# A minibinder against a Burkholderiaceae protein-tyrosine-phosphatase

Target phosphatase: MFANVLIVCHANVCRSPAAEWLFRSRQHGRGARPIAFRSAGLRAIDGHGMDPVMRRLLEERGVDGGTTGGHRSRRLDRRSVRDADLILVTEQRQVKDVEDLEPTSRGKVYSLGKWDACGSADVVDPHGRDEAVYRDSLAHIEHLVMGWLNKIC

Starting binder: NNMTLEEVAAAFEEHKHRGDPMRMMILILHLNKLRKRAVAAGLDESSPEIRRIEALKDRVRKVIKSM

Modelled complex:
């Protein structure tokens, strides 16, 4: 079964780390053994912490603040792509970006929104925008995370 | 656990019309494991074994996209 899932966005400071920690938190009590969730960014600069607005909003949703403080952004690399069992991107166009980086990934790269019944909208990048945009994006991410957990757990 | 390529191909043919994308994605997982073992054994992308794995992956991937 899936043991190692990689979530990918552009910078790895907002959307993909939010998804990573929601996956980690919400998988508890689901399925026979824990799945390893990690995240990376296609154009990330290594070593940045999670966006502080997103981090606070995750804590409001019951994600342990001590664990989100450990996030450090990292640039997506070919080894991470090859090692993942499943790769979930925050925007549909990023599927091709991951496959171009590592062509053997074809068949395991999908949009985080793949199962969204309302049409597979990209996850909005809230960085630098009003807090309402962060809240809407995070609510969307959690909905998608729960849909994936129902299928992979 | 460790399906052969022939077993993955048979499972694909049996289930490809049942509208179960997760079963198809699990087949991709098995094909990726087979490829990883073949590479560890010294084969490369020009080998018939890896070419057959990639061909079946393409067929499974297309079924997933159609869902």
């Amino acid at each position: 079964m899936f043991a190692n899932v990689l979530i990918v966005c552009h910078a790895n400071v907002c959307r993909s780390p939010a998804a990573e920690w929601l996956f980690r938190s919400r998988q508890h009590g689901r399925g026979a053994r824990p799945i390893a969730f990690r995240s990376a960014g296609l154009r990330a600069i290594d070593g940045h912490g999670m966006d502080p607005v997103m981090r606070r909003l995750l804590e409001e949703r019951g994600v342990d603040g001590g664990t989100t403080g450990g996030h450090r952004s990292r640039r997506l690399d070919r080894r991470s792509v090859r090692d993942a069992d499943l790769i979930l991107v925050t925007e549909q166009r990023q599927v091709k970006d991951v496959e171009d980086l590592e062509p053997t990934s074809r068949g395991k790269v999908y949009s985080l929104g793949k199962w969204d019944a309302c049409g597979s909208a990209d996850v909005v990048d809230p960085h630098g925008r009003d807090e309402a945009v962060y809240r809407d994006s995070l609510a969307h991410i959690e909905h998608l995370v729960m849909g994936w957990l129902n299928k992979i757990c | 656990n460790n399906m052969t390529l022939e077993e993955v191909a048979a499972a694909f043919e049996e289930h490809k019309h049942r509208g179960d994308p997760m079963r198809m994605m699990i087949l991709i997982l098995h094909l990726n494991k087979l490829r990883k073992r073949a590479v560890a054994a010294g084969l490369d992308e020009s080998s018939p074994e890896i070419r057959r794995i990639e061909a079946l992956k393409d067929r499974v991937r297309k079924v997933i996209k159609s869902m």

All structures and changes in binding described here were computed, and none was checked by experiment.

## The central helix and its neighbor

Trial 1 mutated binder Ile26 to Leu, Ile28 to His and Ile64 to Val. These isoleucines had packed on the target's Met1 and Phe2, Gly107, and Tyr110, respectively. The variant ranked far worse than the starting design, which remained the reference. No reliable pose emerged, leaving the cause uncertain.

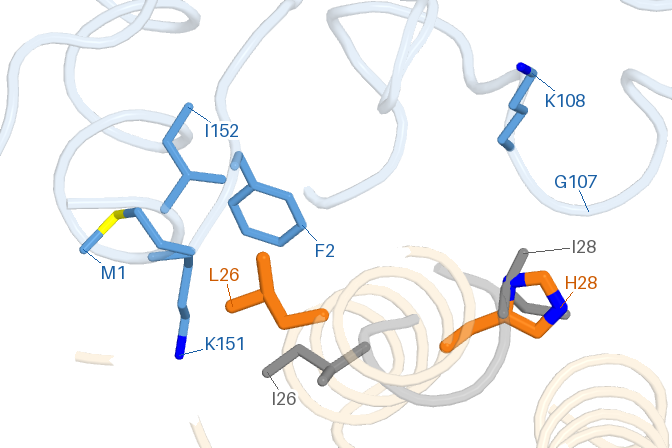
Binder Ile28 to His and Ile26 to Leu near target Met1, Phe2 and Gly107, with old side chains gray, new ones orange and target residues blue. Only one of the repeated predictions is pictured each time, with dashes for its possible hydrogen bonds; the discussion ignores those that don't recur across predictions.

Trial 2 repeated Ile26 to Leu and Ile28 to His, adding Asp58 to Glu at a helix 3 position without a stable contact. The calculation strongly disfavored it. His28 hydrogen-bonded to the target's Gly107 backbone, but the binder shifted: its Leu29 left Met1 and Asp85, and its Arg23 approached target Lys151, probably a repulsive pairing.

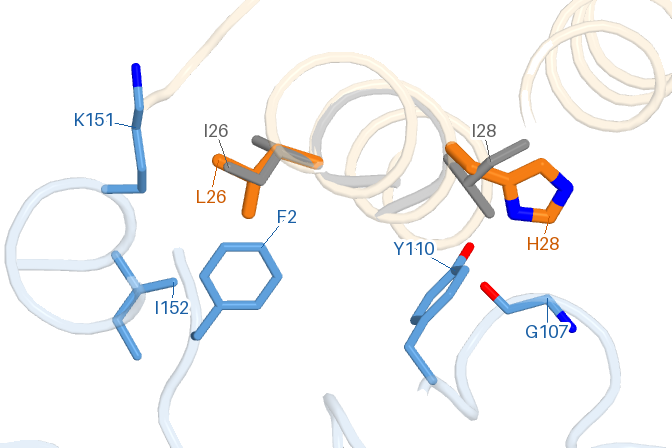
Ile26 to Leu and Ile28 to His near target Phe2, Gly107 and Lys151, with the old binder superposed on the new pose.

Trial 3 combined Met22 to Ile, Met24 to Pro and Ile26 to Leu in helix 2. Met22 had lain against target Phe2 and Lys151, Ile26 against Met1 and Phe2, and Met24 had no regular partner. This ranked worse. Ile22 kept only Lys151, while Leu26 retained both neighbors. Proline lacks a backbone amide hydrogen and may have strained the helix.

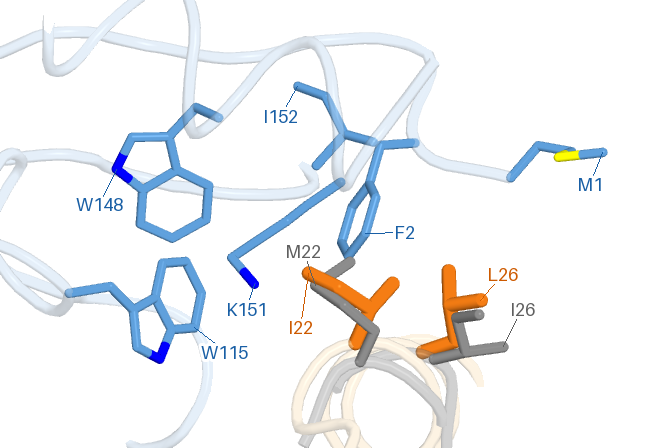
Met22 to Ile and Ile26 to Leu beside target Met1, Phe2 and Lys151.

## Around target Thr104 and Arg106

In trial 4, binder Arg35 went to His, Lys57 to Arg and Arg61 to Lys. Arg35 had grazed target Thr104, Lys57 had hydrogen-bonded to that residue's backbone, and Arg61 had rested on Arg106 and Gly107. By the model, binding became far less likely, with no dependable pose. Both helix 3 swaps preserved charge, so reach and shape may matter there.

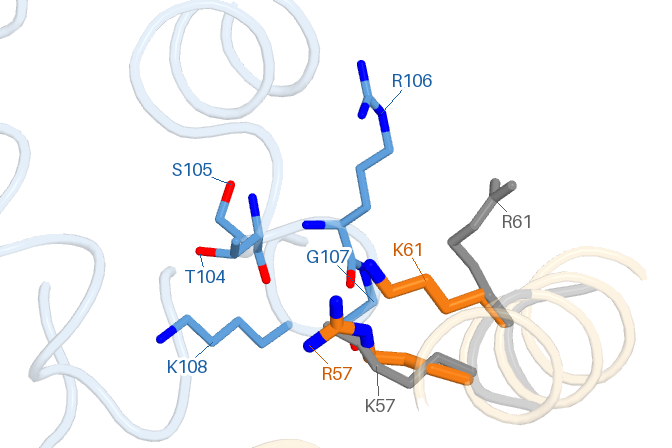
Arg61 to Lys and Lys57 to Arg near target Thr104, Arg106 and Gly107, with the variant superposed on the earlier pose.

Trial 5 changed binder Lys36 to Met, where it had brushed target Asp83, and Lys57 to Glu. It ranked far worse and could not be placed reliably. Glutamate cannot donate the hydrogen bond that Lys57 had made, which may have contributed.

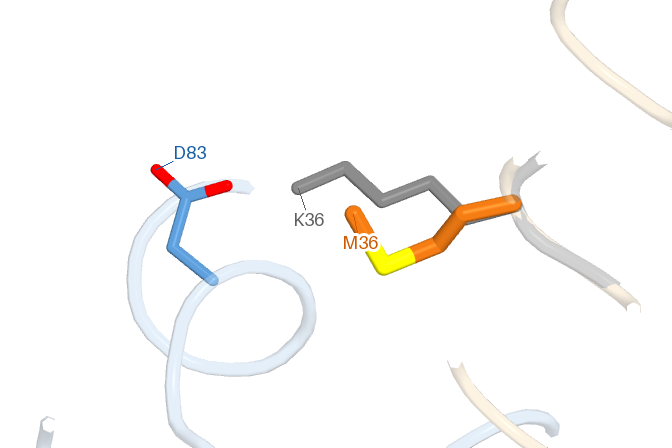
Lys36 to Met near target Asp83, with the variant superposed on the earlier pose.

## The aromatic patch and its rim

Trial 6 introduced Pro21 to Leu, Met22 to Tyr and Lys57 to Asp, replacing the binder's contacts with target Trp115, Phe2 and Lys151, and Thr104. The calculation heavily disfavored the set, and its pose was uncertain. Crowding by the larger side chains and loss of the lysine donor were both plausible causes.

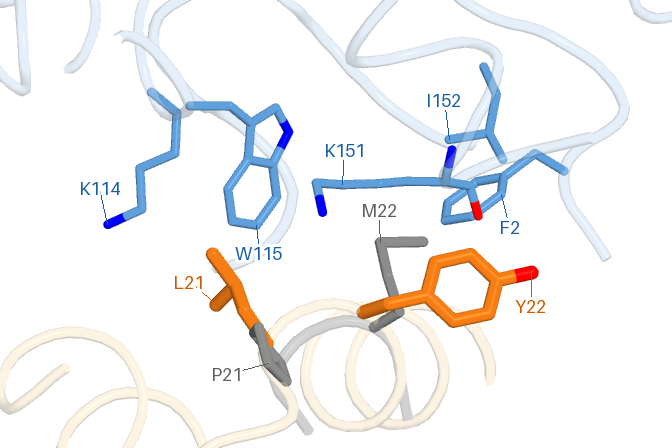
Met22 to Tyr and Pro21 to Leu near target Phe2, Trp115 and Lys151.

Trial 7 made Met22 to Leu, Leu29 to Ala and Arg35 to Asp. Binder Leu29 had packed against target Met1, Phe2 and Asp85, between the contacts of the other two. The design ranked far worse, without a trustworthy pose. Alanine may have left too little side chain to fill that space.

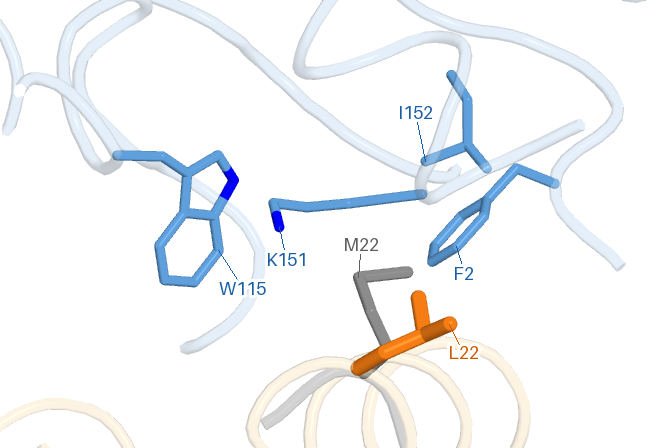
Met22 to Leu beside target Phe2, Trp115 and Lys151.

Trial 8 brought together Met22 to Ile and Ile26 to Leu, both over target Phe2, with Asp58 to Glu at the unengaged helix 3 position. It was strongly favored by the calculation and became the reference, carrying all three mutations forward. Ile22 and Leu26 packed as in trial 3, and Glu58 formed a salt bridge with target Arg106, presumably helped by its extra methylene. Relative to trial 3, the gain could reflect that bridge, the absence of Pro24, or both. Glu58 had found no partner in the shifted pose of trial 2.

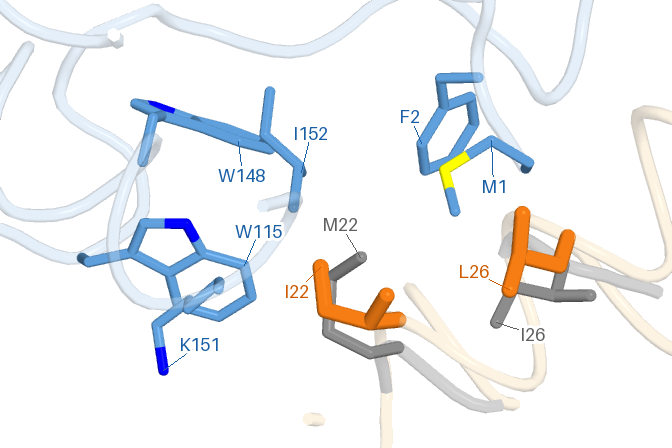
Met22 to Ile and Ile26 to Leu among target Met1, Phe2, Trp148 and Lys151.

## The Gly107 loop and adjoining contacts

Trial 9 paired Ile28 to His with Ile64 to Val. In the reference, binder Ile28 covered target Gly107 and Lys108, and Ile64 met Tyr110. The pair ranked far worse and yielded no credible pose. Both swaps gave up aliphatic surface, a possible cause.

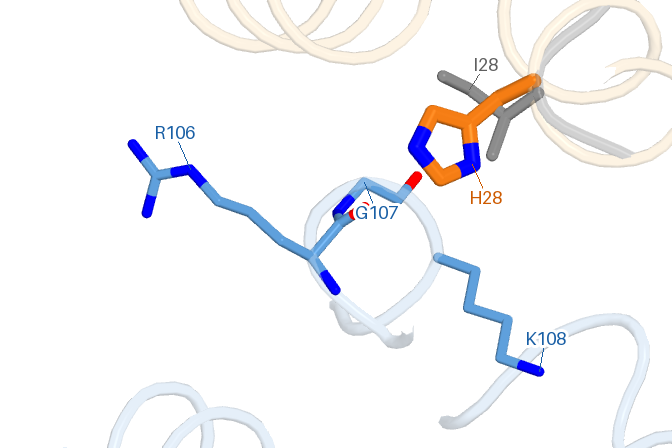
Ile28 to His by target Gly107 and Lys108, with the variant superposed on the earlier pose.

Trial 10 joined Ile28 to His with Lys65 to Asn, at a binder position lacking a steady partner. The model judged it less likely to bind. His28 kept Gly107 but lost Lys108, Asn65 skimmed Tyr110, and binder Lys57 lost its hydrogen bond. The flat, polar imidazole probably fitted this loop less closely than isoleucine.

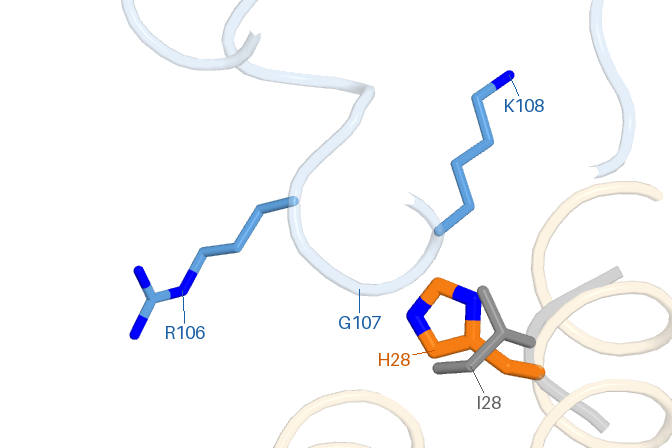
Ile28 to His against target Arg106, Gly107 and Lys108.

Trial 11 tested Arg35 to Tyr and Met67 to Lys, binder residues in marginal contact with target Thr104 and Lys114, respectively. It ranked worse. Both contacts stayed marginal and offered no clear explanation.

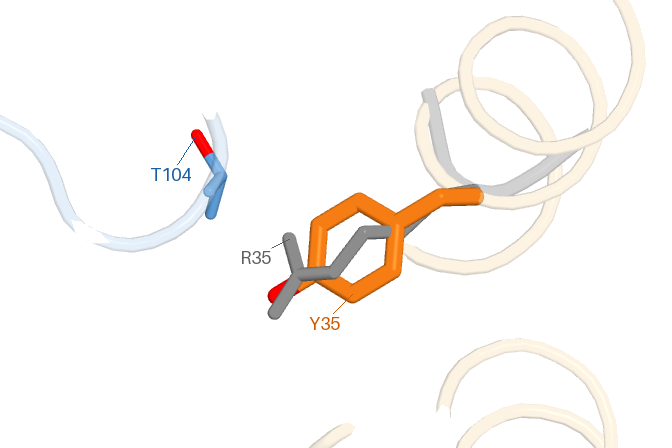
Arg35 to Tyr near target Thr104.

Trial 12 changed binder Ile22 to Asp, Leu26 to Trp and Arg35 to Ser, which had faced target Lys151, Met1 and Phe2, and Thr104. Binding was far less likely by the model, and no pose was convincing. A carboxylate and a bulky indole may both have suited this closely packed, largely nonpolar patch poorly.

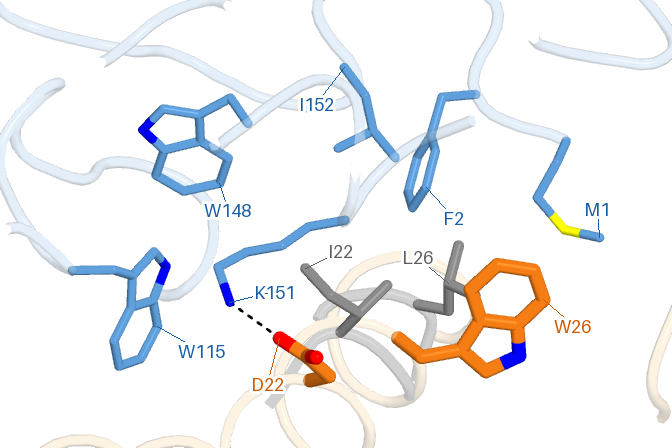
Ile22 to Asp and Leu26 to Trp near target Met1, Phe2 and Lys151.

Trial 13 combined Ile28 to His, over the target's Gly107 loop, with Glu49 to Tyr, which had no lasting target contact. The calculation strongly disfavored it. The pose was unresolved, but His28 was the likelier culprit, being the interface mutation.

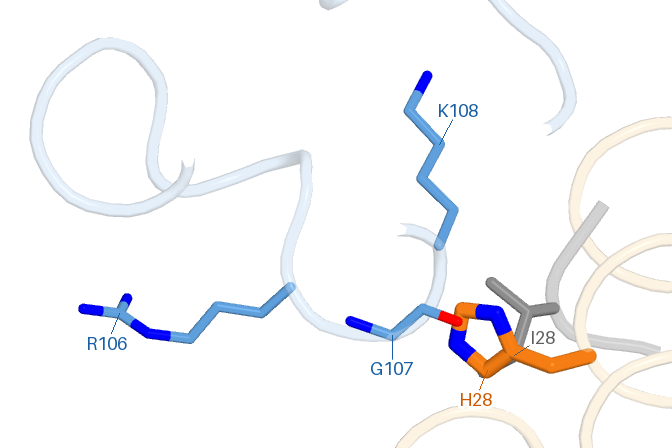
Ile28 to His beside target Gly107 and Lys108.

Trial 14 repeated Ile28 to His and Ile64 to Val, adding Ser47 to Asp in a binder loop that made no consistent contact. It ranked far worse. Val64 still met target Tyr110, and His28 hydrogen-bonded to the Arg106 backbone, but packing on Lys108 and the binder's Lys57 hydrogen bond disappeared. The new polar contact apparently did not compensate.

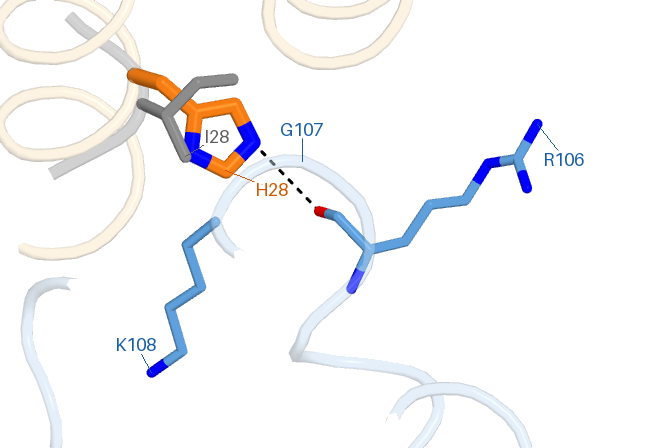
Ile28 to His near target Arg106 and Gly107.

## Along helix 2 and the end of helix 3

Trial 15 made Leu29 to Ala and Arg35 to Gln. The binder's leucine had packed on target Phe2 and Asp85, and its arginine had lightly touched Thr104. The model found binding much less likely. Ala29 scarcely reached Asp85 and Gln35 made no stable contact, suggesting lost packing, although binder Met25 picked up Phe2.

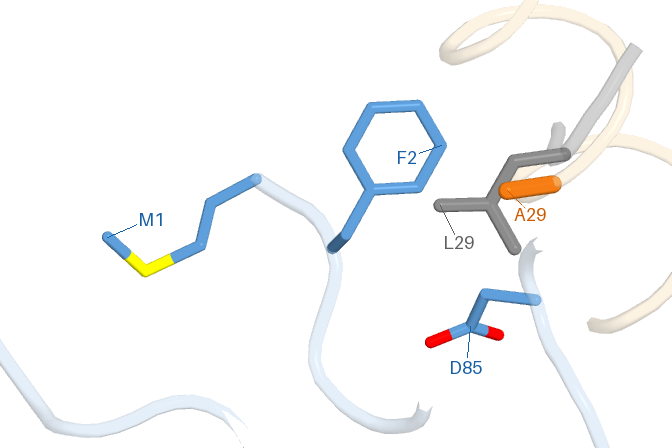
Leu29 to Ala near target Met1, Phe2 and Asp85.

Trial 16 introduced Met25 to Glu, Ile28 to Glu and Arg35 to Asp. Binder Met25 had nestled among target Tyr110, Lys114, Trp115 and Trp148, with the others at Gly107, Lys108 and Thor104's edge of the site. The variant ranked far worse. It adopted a different pose, in which Glu25 hydrogen-bonded to Tyr110 and the other new acids were disengaged. Burying charge in that aromatic pocket was probably too costly.

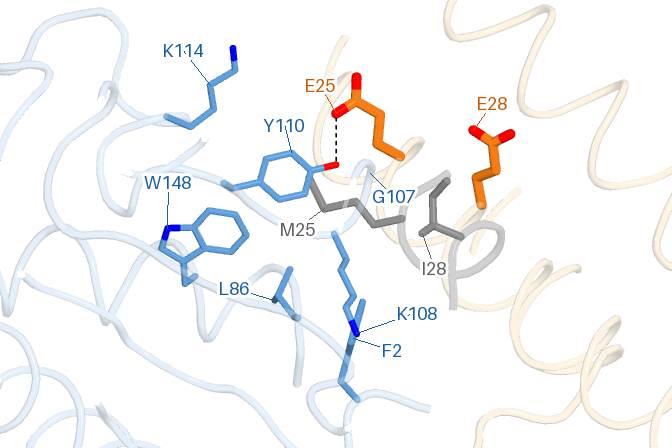
Met25 to Glu and Ile28 to Glu near target Gly107, Tyr110 and Trp148.

Trial 17 paired Ile28 to Glu with Arg35 to Tyr, again opposite the target's Gly107 loop and Thr104. It was heavily disfavored by the calculation. Glu28 hydrogen-bonded to Tyr110 and binder Asp20 bridged to Lys151, but the pose slid, separating Met25 from target Trp115, Leu26 from Met1 and Leu29 from Asp85. Polar gains again seemed a poor exchange for packing.

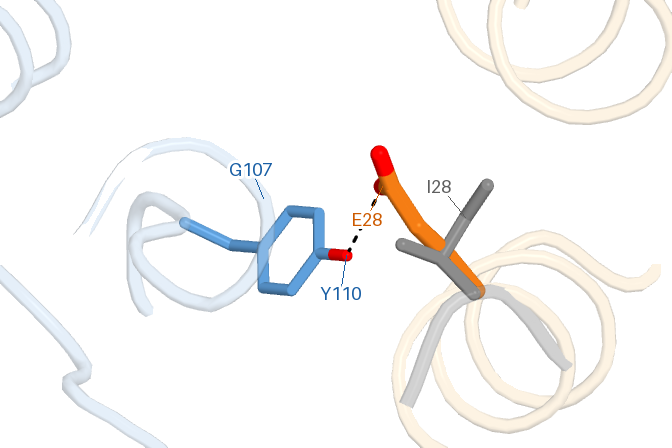
Ile28 to Glu near target Gly107 and Tyr110, with the old binder superposed on the new pose.

Trial 18 changed binder Val39 to Glu and Lys65 to Asn, neither previously in steady contact. This ranked better, and both mutations passed into the new reference. Glu39 formed a salt bridge with target Arg82, while Asn65 only brushed Tyr110. Binder Lys36 also hydrogen-bonded to the Arg82 backbone, Arg35 settled onto Thr104, and Met25 reached Phe2. The bridge plausibly anchored this end of helix 2, though Glu39 was never tested alone.

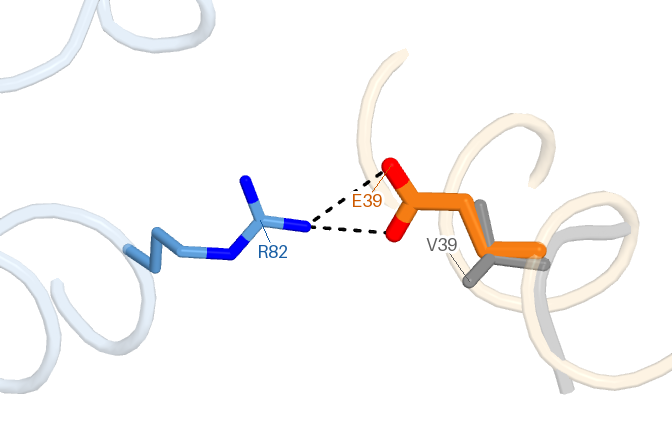
Val39 to Glu beside target Arg82.

Trial 19 made Arg18 to Ser, Ile22 to Met and Ile64 to Leu. Binder Arg18 had no regular partner, Ile22 lay on target Lys151, and Ile64 on Tyr110. The calculation disfavored it. Met22 added Phe2 and Trp115, and Leu64 kept Tyr110, but binder Met25 lost Lys114, Ile28 lost Lys108, and Arg35 eased off Thr104. Local gains may have loosened the fit elsewhere.

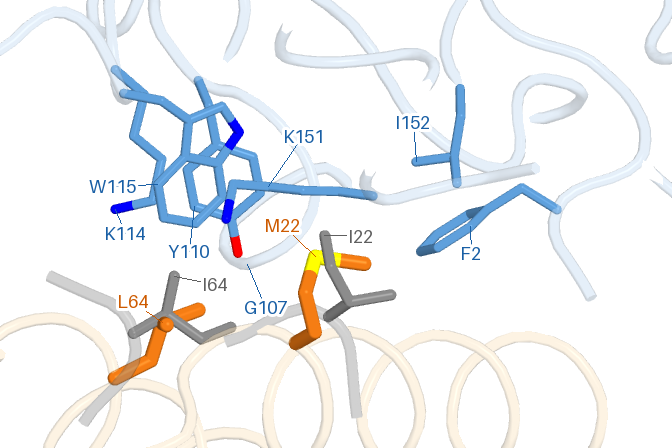
Ile22 to Met and Ile64 to Leu near target Phe2, Tyr110, Trp115 and Lys151.

## What the target asks of a binder

The best design came from trial 18 and carried Met22 to Ile, Ile26 to Leu, Val39 to Glu, Asp58 to Glu and Lys65 to Asn. It ranked far better than the start, with a confidently modelled interface.

Final binder: NNMTLEEVAAAFEEHKHRGDPIRMMLLILHLNKLRKRAEAAGLDESSPEIRRIEALKERVRKVINSM

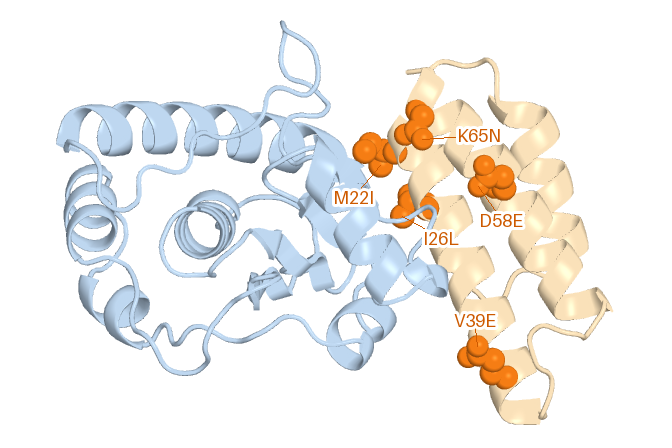
The final complex, with the target pale blue, the binder pale orange and the mutated side chains as orange spheres.

The predictions favored a nonpolar helix 2 face: binder Met25 among the target's aromatics, Pro21 on Trp115, Ile22 on Lys151, Leu26 on Met1 and Phe2, Ile28 on Gly107 and Lys108, and Leu29 on Asp85. From helix 3, Ile64 covered Tyr110 and Arg61 lay along Arg106 and Gly107, despite the like charge.

At the rim, they favored designs with binder Glu39 and Glu58 reaching target Arg82 and Arg106, Lys36 and Lys57 donating hydrogen bonds to backbone, and Arg35 resting on Thr104.

They disfavored designs with polar residues at 22, 25 or 28, tryptophan at 26, alanine at 29, proline at 24, or any tested replacement of Arg35 or Lys57. Because mutations always came in groups, these preferences remain inferences. The broad pattern was to preserve the central packing and add complementary charge at its edges.